Scientist: The target is a bacterial four helix bundle protein.

Target sequence: MIKSVFDLEVFNLAYSFAMEIFQATRNFPKEERYSLTDQIVRASRSVAANIAEGRGKRIYENEFKKHLIYGMGSLEESKVWLLFAKDCGYLEIQTYQTLSAKSDLLGSKIYKLYENWKTF

Starting minibinder: MKVEELKELFRNMSAKELREKYAKFLNAEVFKYMYKAGKYSIEELLRLAQETDDPAKKAAYELQAYVKVRKEKAAE

The predicted pose of the binder on its target:
Amino acid sequence: MIKSVFDLEVFNLAYSFAMEIFQATRNFPKEERYSLTDQIVRASRSVAANIAEGRGKRIYENEFKKHLIYGMGSLEESKVWLLFAKDCGYLEIQTYQTLSAKSDLLGSKIYKLYENWKTF
Amino acid sequence: MKVEELKELFRNMSAKELREKYAKFLNAEVFKYMYKAGKYSIEELLRLAQETDDPAKKAAYELQAYVKVRKEKAAE
């Protein structure tokens, strides 16, 4: 019997990514509260949410993969907003590089899950 | 415009300029196409962008190239 989503490495990585972004946005100007901050927080959280939703439907290959594609799209969106945050001066270059690298690792793991659906 | 010129343009394009130029393409459909385009090199993305007639796919190739160009620049 498959255990909770919290036993899934890719979910935990997505969750960690979203939390790091959340913490980084605490220093964003209040002017971004309903624009860039909202956009990046929603996008990054959506990655984890889609992995969890896909896991819940994993018996059905097409449903599982559909949610992973949604999650991967949200990850690409997060990368765009990360660049905006860096270019606006809200993120130091080292923080941007760390989050960017984490997003690449996360994307690789979601893709592997997408390709290797057979069992988990 | 040549691939090298486009690459240099993206290298110097600010977040404000990108937001203005691609405003209607910062949506779920385009981000999904961006994911599928992630396997391509910057040069391949720019060539594909020039070859496609689908505005959403064209935007996705260009945005993915922009992200990669700026990521390379940030690593310098």
């Amino acid at each position: 019997m498959i255990k909770s989503v919290f036993d899934l490495e890719v979910f935990n990585l997505a969750y960690s990514f979203a939390m790091e972004i959340f913490q980084a946005t605490r220093n964003f100007p209040k002017e971004e509260r309903y624009s860039l901050t909202d956009q990046i927080v929603r996008a990054s959280r959506s990655v984890a949410a889609n992995i969890a939703e896909g896991r819940g439907k994993r018996i059905y290959e097409n449903e599982f993969k559909k949610h992973l594609i949604y999650g991967m799209g949200s990850l690409e969106e997060s990368k765009v907003w990360l660049l905006f945050a860096k270019d606006c001066g809200y993120l130091e270059i080292q923080t941007y590089q760390t989050l960017s690298a984490k997003s690449d690792l996360l994307g690789s793991k979601i893709y592997k899950l997408y390709e290797n659906w057979k069992t988990f | 415009m040549k691939v090298e010129e486009l690459k240099e343009l993206f290298r110097n394009m600010s977040a404000k300029e990108l937001r203005e130029k691609y405003a209607k393409f910062l949506n779920a459909e385009v981000f999904k196409y961006m994911y599928k385009a992630g396997k391509y090199s910057i040069e391949e993305l720019l060539r594909l962008a020039q070859e496609t007639d689908d505005p959403a796919k064209k935007a996705a190739y260009e945005l993915q190239a922009y992200v990669k160009v700026r990521k390379e620049k940030a690593a310098e």

Colleague: All the structures and binding effects we discuss are computed predictions, not measurements.

Scientist: The first trial changes binder arginine 19 to asparagine and phenylalanine 31 to tyrosine. Arg19 rests on target Phe84, and Phe31 on target Gly73 and Glu77. What happens?

Colleague: The variant is expected to be a weaker binder, so the starting design remains the running best. It cannot be placed reliably on the target, which leaves no new contacts to show which edit is responsible.

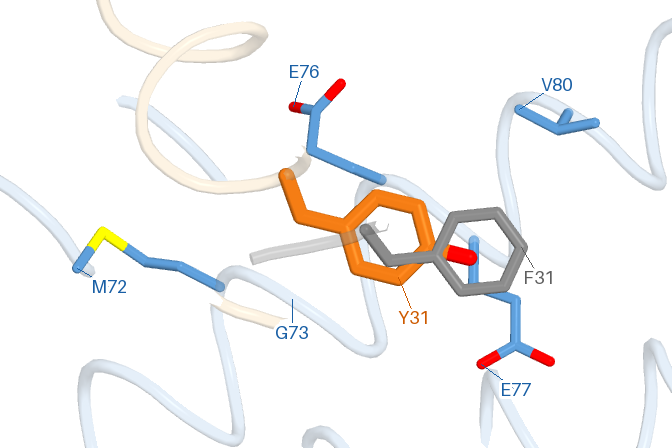
Phenylalanine 31 to tyrosine near target Gly73 and Glu77, with the old side chain gray, the new one orange and target residues blue. Dashes in these pictures mark polar contacts in a single prediction; a bond that most other predictions lack is treated as absent in the text.

Scientist: What about arginine 19 to leucine, tyrosine 35 to phenylalanine and glycine 38 to serine? Arg19 touches target Phe84, Tyr35 meets target Met72 and Glu76, and Gly38 has no regular partner.

Colleague: The modelled interface improves, and all three edits carry forward. Leu19 adds target Trp81, Phe35 adds target Tyr111, and Ser38 grazes target Glu76. Nonpolar side chains probably suit those aromatic rings, though no single edit can take the credit.

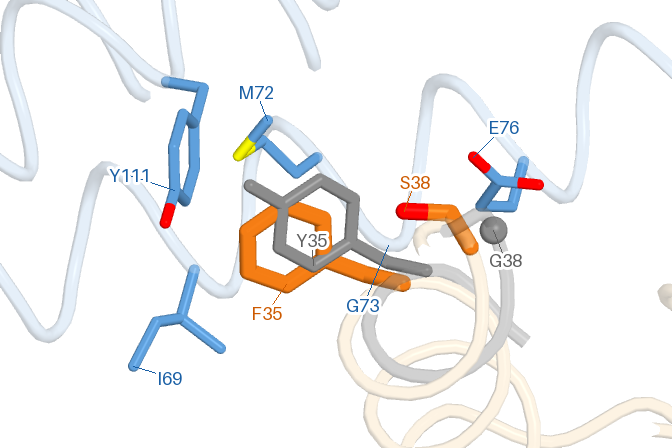
Tyrosine 35 to phenylalanine and glycine 38 to serine, near target Met72, Glu76 and Tyr111.

Scientist: Next come phenylalanine 31 to leucine and phenylalanine 35 to aspartate, in binder helix 3. Phe31 lies on target Gly73 and Glu77, and Phe35 on target Met72, Glu76 and Tyr111.

Colleague: The predicted effect is about neutral, and the running best stays. The binder sits differently, with Leu31 on target Leu83 and Asp35 lacking a stable partner, so this does not show that the original site tolerates these residues.

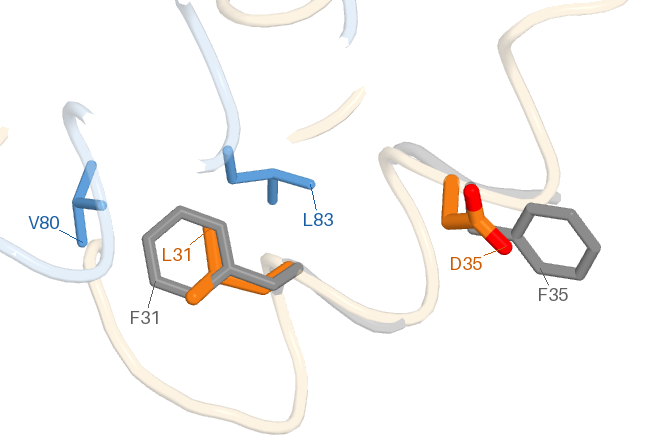
Phenylalanine 31 to leucine and phenylalanine 35 to aspartate, with target Val80 and Leu83 and the old binder overlaid on the new pose.

Scientist: And phenylalanine 31 to isoleucine with lysine 32 to valine? The ring covers target Gly73 and Glu77, while Lys32 leans on target Ile69.

Colleague: That pair is expected to hurt badly and is dropped. No dependable binding arrangement emerges. Both replacements branch close to the backbone, which helices tend to disfavor, and isoleucine may fit poorly where a flat ring lies over glycine.

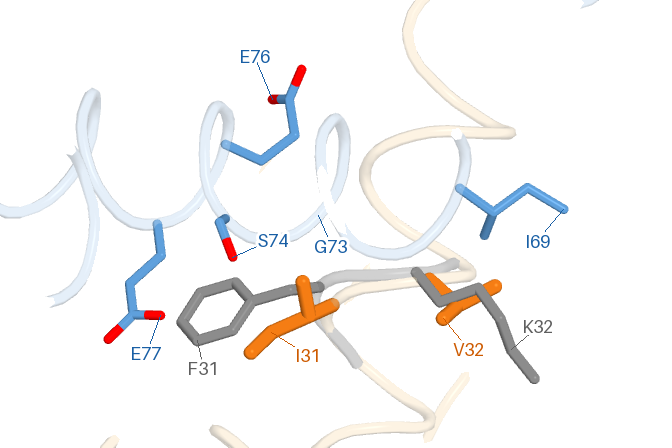
Phenylalanine 31 to isoleucine and lysine 32 to valine, overlaid on the earlier pose near target Ile69, Gly73 and Glu77.

Scientist: How about serine 14 to proline and alanine 28 to arginine? Ser14, in a binder loop, brushes target Asp87, and Ala28, in helix 3, makes no consistent contact.

Colleague: This is expected to be a stronger binder and becomes the running best. Arg28 lies against target Tyr70, while Pro14 still only brushes Asp87. Arginine's flat, charged tip suits aromatic rings, and proline may stiffen the loop, so either could contribute.

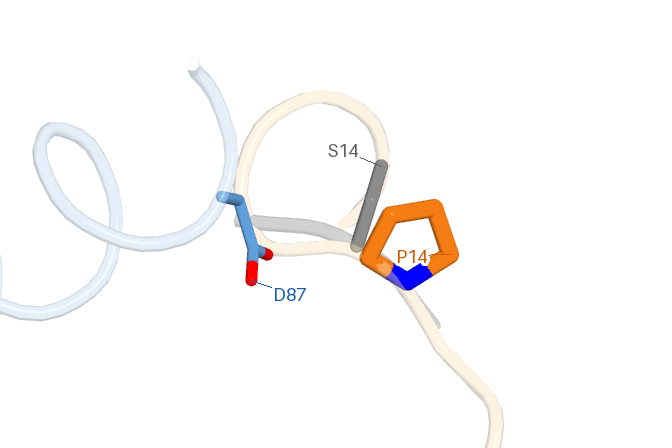
Serine 14 to proline, beside target Asp87.

Scientist: Then arginine 28 to lysine and arginine 70 to glutamate? Arg28 touches target Tyr70. Arg70, in helix 5, touches target Leu83 and forms a salt bridge with Asp87, but sits near the target's similarly charged Lys86.

Colleague: The modelled interface deteriorates sharply, so both arginines stay. Glu70 keeps Leu83 and pairs with Lys86 instead of Asp87, but Lys28 loses Tyr70, and binder helix 2 loses some packing on target Trp81 and Phe84. Those losses may outweigh any relief from charge repulsion.

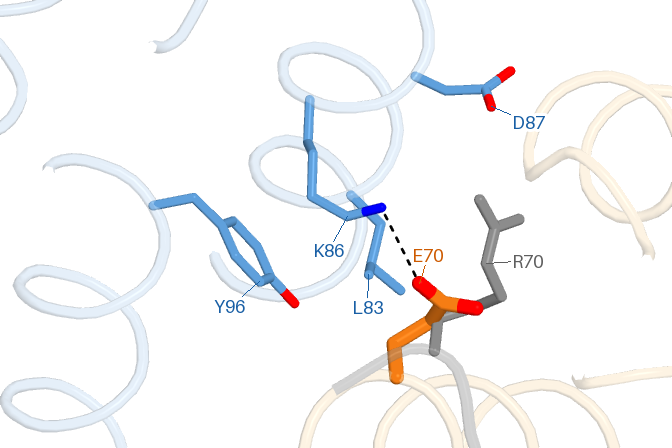
Arginine 70 to glutamate, near target Leu83, Lys86 and Asp87.

Scientist: What does lysine 39 to phenylalanine do alone? Lys39, in helix 3, has no lasting contact with the target.

Colleague: The predicted effect is positive, and the edit is kept. Phe39 reaches target Tyr111, while binder Leu26 and Met34 pick up target Trp81 and Val80, respectively. The ring likely extends the aromatic patch already formed around binder Phe35.

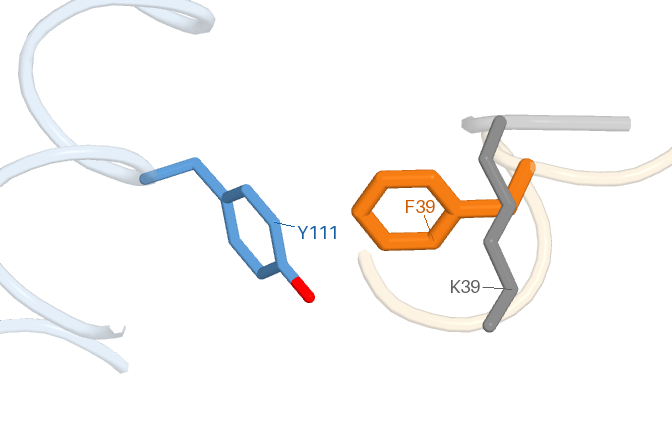
Lysine 39 to phenylalanine, beside target Tyr111.

Scientist: Now take leucine 19 to glutamine, lysine 32 to isoleucine, leucine 63 to isoleucine and lysine 71 to arginine. Leu19 touches target Val80, Trp81 and Phe84, and Lys32 target Ile69. Leu63 has no regular partner, and Lys71 forms a salt bridge with target Asp104.

Colleague: Together they are expected to help, and all four join the running best. Gln19 keeps only Phe84, Ile32 adds target Tyr70, and Ile63 skims Val80. Arg71 retains the salt bridge and adds target Tyr96 and Ser100, though it approaches the target's positive Lys79. The added packing may outweigh what position 19 gives up, but the contributions cannot be separated.

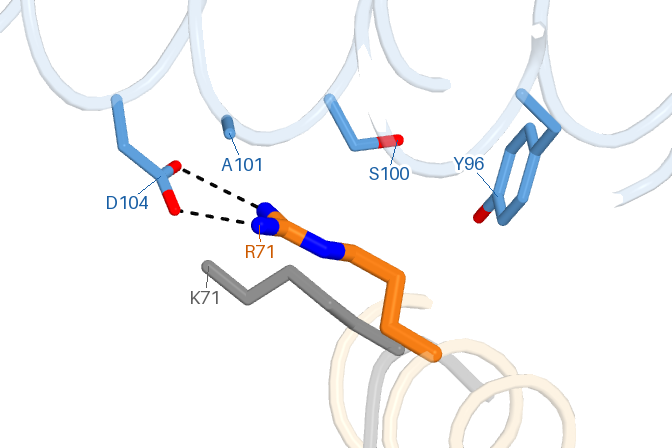
Lysine 71 to arginine, near target Tyr96, Ser100 and Asp104.

Scientist: And glutamine 50 to asparagine? Gln50, in helix 4, makes no consistent target contact.

Colleague: Predicted binding is essentially unchanged, so Gln50 stays. Asn50 finds no partner either, presumably because the position lies away from the interface.

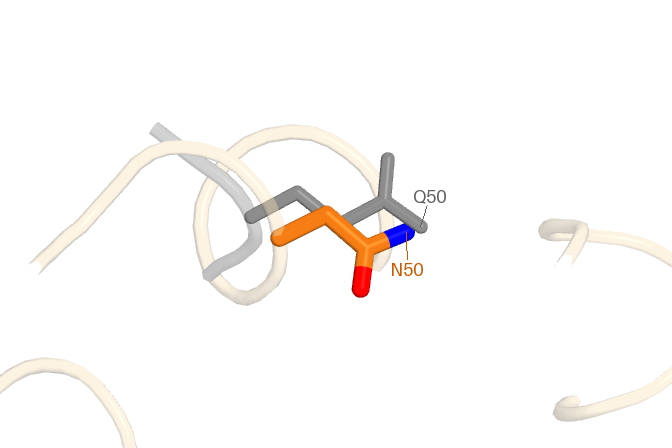
Glutamine 50 to asparagine, with no target residue close enough to draw.

Scientist: What of leucine 26 to phenylalanine and lysine 36 to phenylalanine? Leu26, in a loop, now only grazes target Trp81, and Lys36, in helix 3, has no stable partner.

Colleague: The modelled interface improves, making this the running best. Phe26 settles against target Val80 and Trp81, and Phe36 against target Met72, Tyr111 and Tyr114. Both rings plausibly bury more nonpolar surface, despite some packing lost elsewhere, though neither is tested alone.

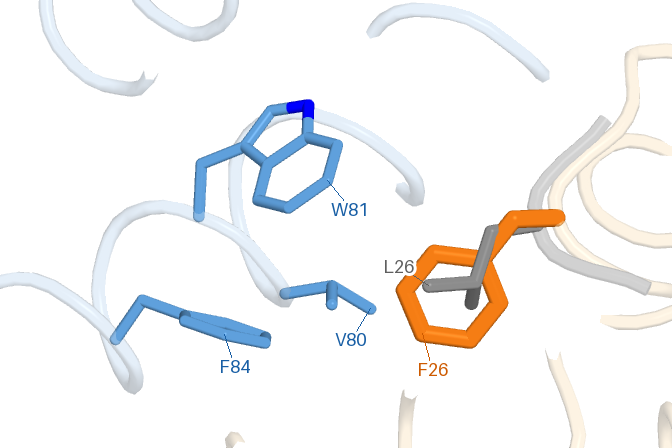
Leucine 26 to phenylalanine, near target Val80, Trp81 and Phe84.

Scientist: Another trial combines phenylalanine 31 to lysine, serine 38 to threonine, arginine 70 to aspartate and arginine 71 to tryptophan. Phe31 covers target Gly73, Glu76 and Glu77, and Ser38 brushes Glu76. Arg70 meets target Leu83 and Asp87, and Arg71 target Ser100 and Asp104.

Colleague: The predicted effect is strongly negative, and none is kept. There is no trustworthy placement from which to read contacts. Removing a central ring and both arginines that pair with target aspartates is a plausible cause, and binder Asp70 might also repel target Asp87.

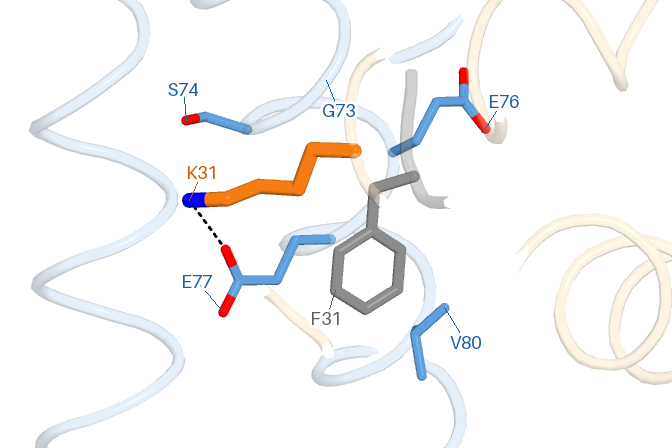
Phenylalanine 31 to lysine, near target Gly73, Glu76 and Glu77.

Scientist: How do lysine 16 to tyrosine, glutamine 19 to lysine, methionine 34 to valine and phenylalanine 36 to alanine fare? Lys16 skims target Phe84, and Gln19 rests on it. Met34 touches target Glu76, and Phe36 target Met72, Tyr111 and Tyr114.

Colleague: The result is expected to be a weaker binder, so the running best holds. Tyr16 and Lys19 both meet Phe84, Lys19 adds target Trp81, and Val34 keeps Glu76. However, Ala36 reaches none of the ring's partners, and binder Phe35 loses target Glu76 and Gly107. The gains on helix 2 apparently cannot offset the losses on helix 3.

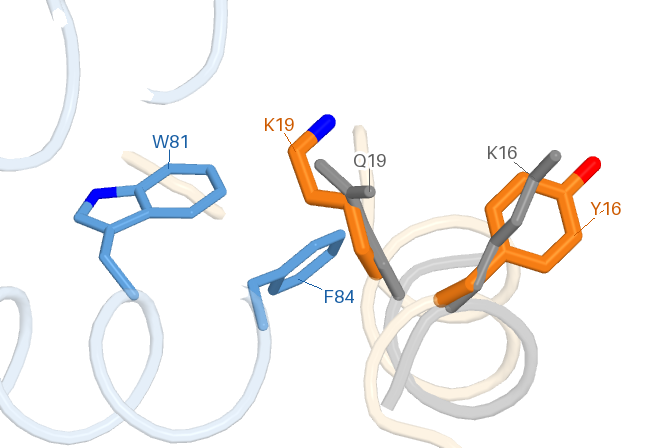
Glutamine 19 to lysine and lysine 16 to tyrosine, near target Trp81 and Phe84.

Scientist: What about phenylalanine 31 to tyrosine by itself? Phe31 still lies on target Gly73, Glu76 and Glu77.

Colleague: It is expected to make little difference, and Phe31 stays. Tyr31 keeps the same partners, so the hydroxyl seems tolerated. That casts suspicion on Asn19 in the first trial, although the surrounding binder has changed since then.

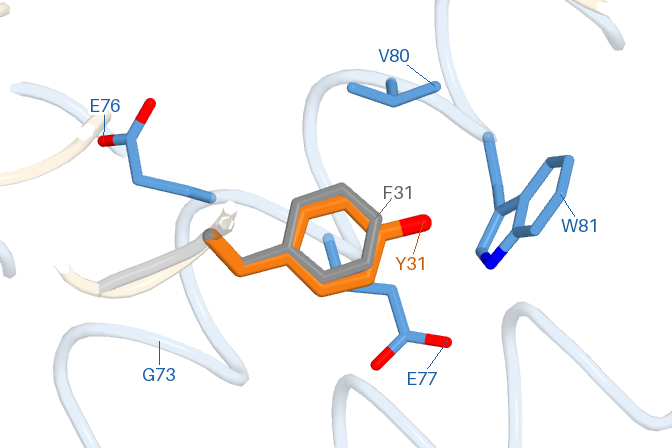
Phenylalanine 31 to tyrosine, near target Gly73, Glu76, Glu77 and Trp81.

Scientist: Next are isoleucine 32 to lysine, methionine 34 to arginine and phenylalanine 36 to leucine. Ile32 touches target Ile69, Met34 target Glu76, and Phe36 target Met72, Tyr111 and Tyr114.

Colleague: This is expected to be a far weaker binder and is set aside. Its position on the target is too uncertain to assign contacts. Earlier designs accommodate Lys32 and manage without a ring at 36, so Arg34 may be hard to fit despite the nearby glutamate, but that is conjecture.

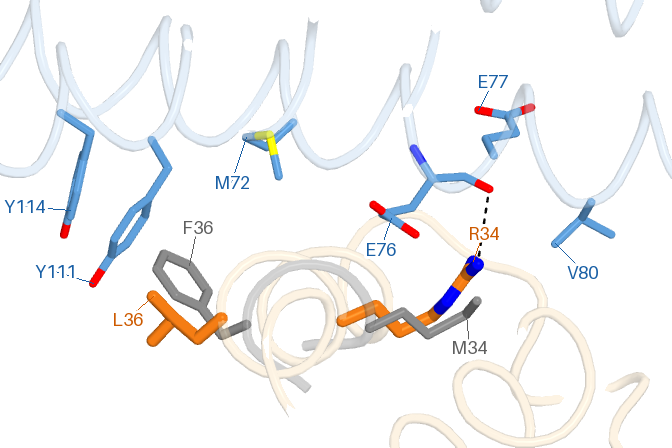
Methionine 34 to arginine and phenylalanine 36 to leucine, near target Met72, Glu76, Val80 and Tyr111.

Scientist: And isoleucine 32 to leucine, phenylalanine 36 to asparagine and arginine 71 to alanine? Ile32 meets target Ile69, Phe36 the same methionine and tyrosines, and Arg71 target Ser100 and Asp104.

Colleague: The modelled interface deteriorates greatly, leaving the running best as it is. Leu32 keeps Ile69 and adds target Gly73, but Asn36 loses the ring's contacts, and Ala71 only grazes target Tyr96 and Ser100. Giving up both aromatic packing and a salt bridge probably explains the decline.

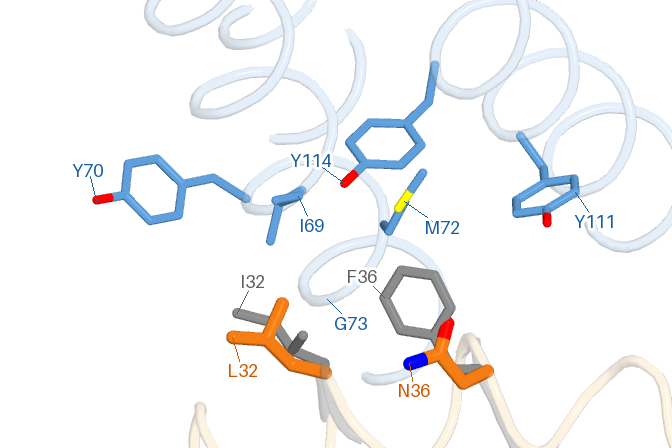
Isoleucine 32 to leucine and phenylalanine 36 to asparagine, near target Ile69, Met72, Tyr111 and Tyr114.

Scientist: What happens with alanine 74 to asparagine? Ala74, in helix 5, touches target Lys86 and Tyr96 and has a backbone hydrogen bond to target Gln97.

Colleague: The prediction hardly moves, and Ala74 is retained. Asn74 keeps only Tyr96, while binder Arg70 is no longer near Lys86 and binder Arg71 approaches target Lys79. The contacts do not clearly explain why the losses cost so little.

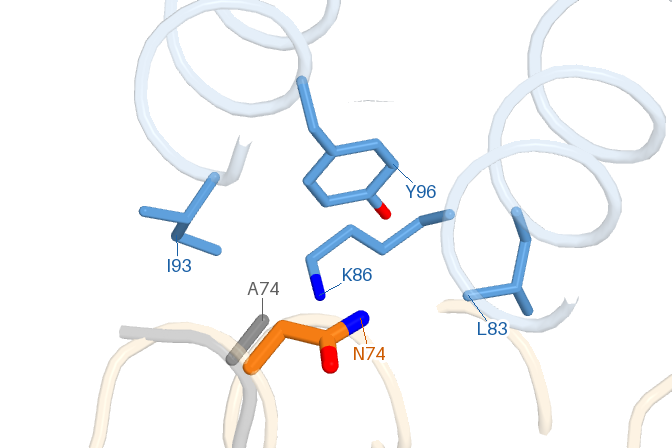
Alanine 74 to asparagine, near target Lys86, Ile93 and Tyr96.

Scientist: How about methionine 34 to phenylalanine with phenylalanine 39 to lysine? Met34 lies against target Glu76, and Phe39 against target Tyr111.

Colleague: These edits are expected to hurt severely, and neither is kept. Phe34 holds Glu76 and adds target Val80, but Lys39 loses Tyr111. That loss is a likely contributor, since the reverse edit alone is predicted to help, though Phe34 may carry its own cost.

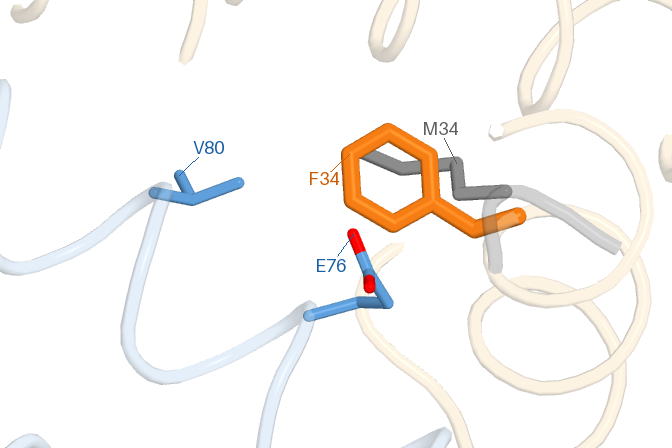
Methionine 34 to phenylalanine, near target Glu76 and Val80.

Scientist: Which design is best overall?

Colleague: It is the running best from the trial that adds Phe26 and Phe36, and it is expected to be a far stronger binder than the start. It also carries Pro14, Gln19, Arg28, Ile32, Phe35, Ser38, Phe39, Ile63 and Arg71, and its interface is predicted with confidence.

Its sequence is: MKVEELKELFRNMPAKELQEKYAKFFNREVFIYMFFASFYSIEELLRLAQETDDPAKKAAYEIQAYVKVRREKAAE

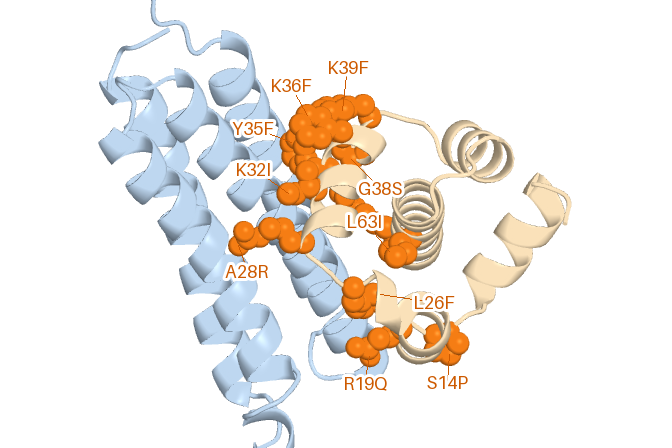
The final complex, with the target pale blue, the binder pale orange and side chains that differ from the start as orange spheres.

Scientist: So what does this target want from a binder?

Colleague: The predictions favor an aromatic face on binder helix 3. Phe35, Phe36 and Phe39 together cover target Met72, Tyr111 and Tyr114, with Phe39 the only one whose benefit is isolated. Position 31 suits phenylalanine or tyrosine over target Gly73 and the nearby glutamates. Around them, Ile32 meets target Ile69, Met34 target Glu76, Arg28 target Tyr70, and Phe26 target Val80 and Trp81. Binder Ala15 and Gln19 cover target Phe84.

On helix 5, the predictions favor positive side chains, with Arg70 and Arg71 facing target Asp87 and Asp104. Binder Gln64 hydrogen bonds to target Glu76 and binder Tyr66 rests on target Leu83, though neither is varied.

They argue against trading the rings at 36 and 39 for smaller or polar residues, removing the arginines at 28, 70 and 71, placing isoleucine or lysine at 31, or replacing Met34. Those cautions all come from combined edits, so each is less certain on its own.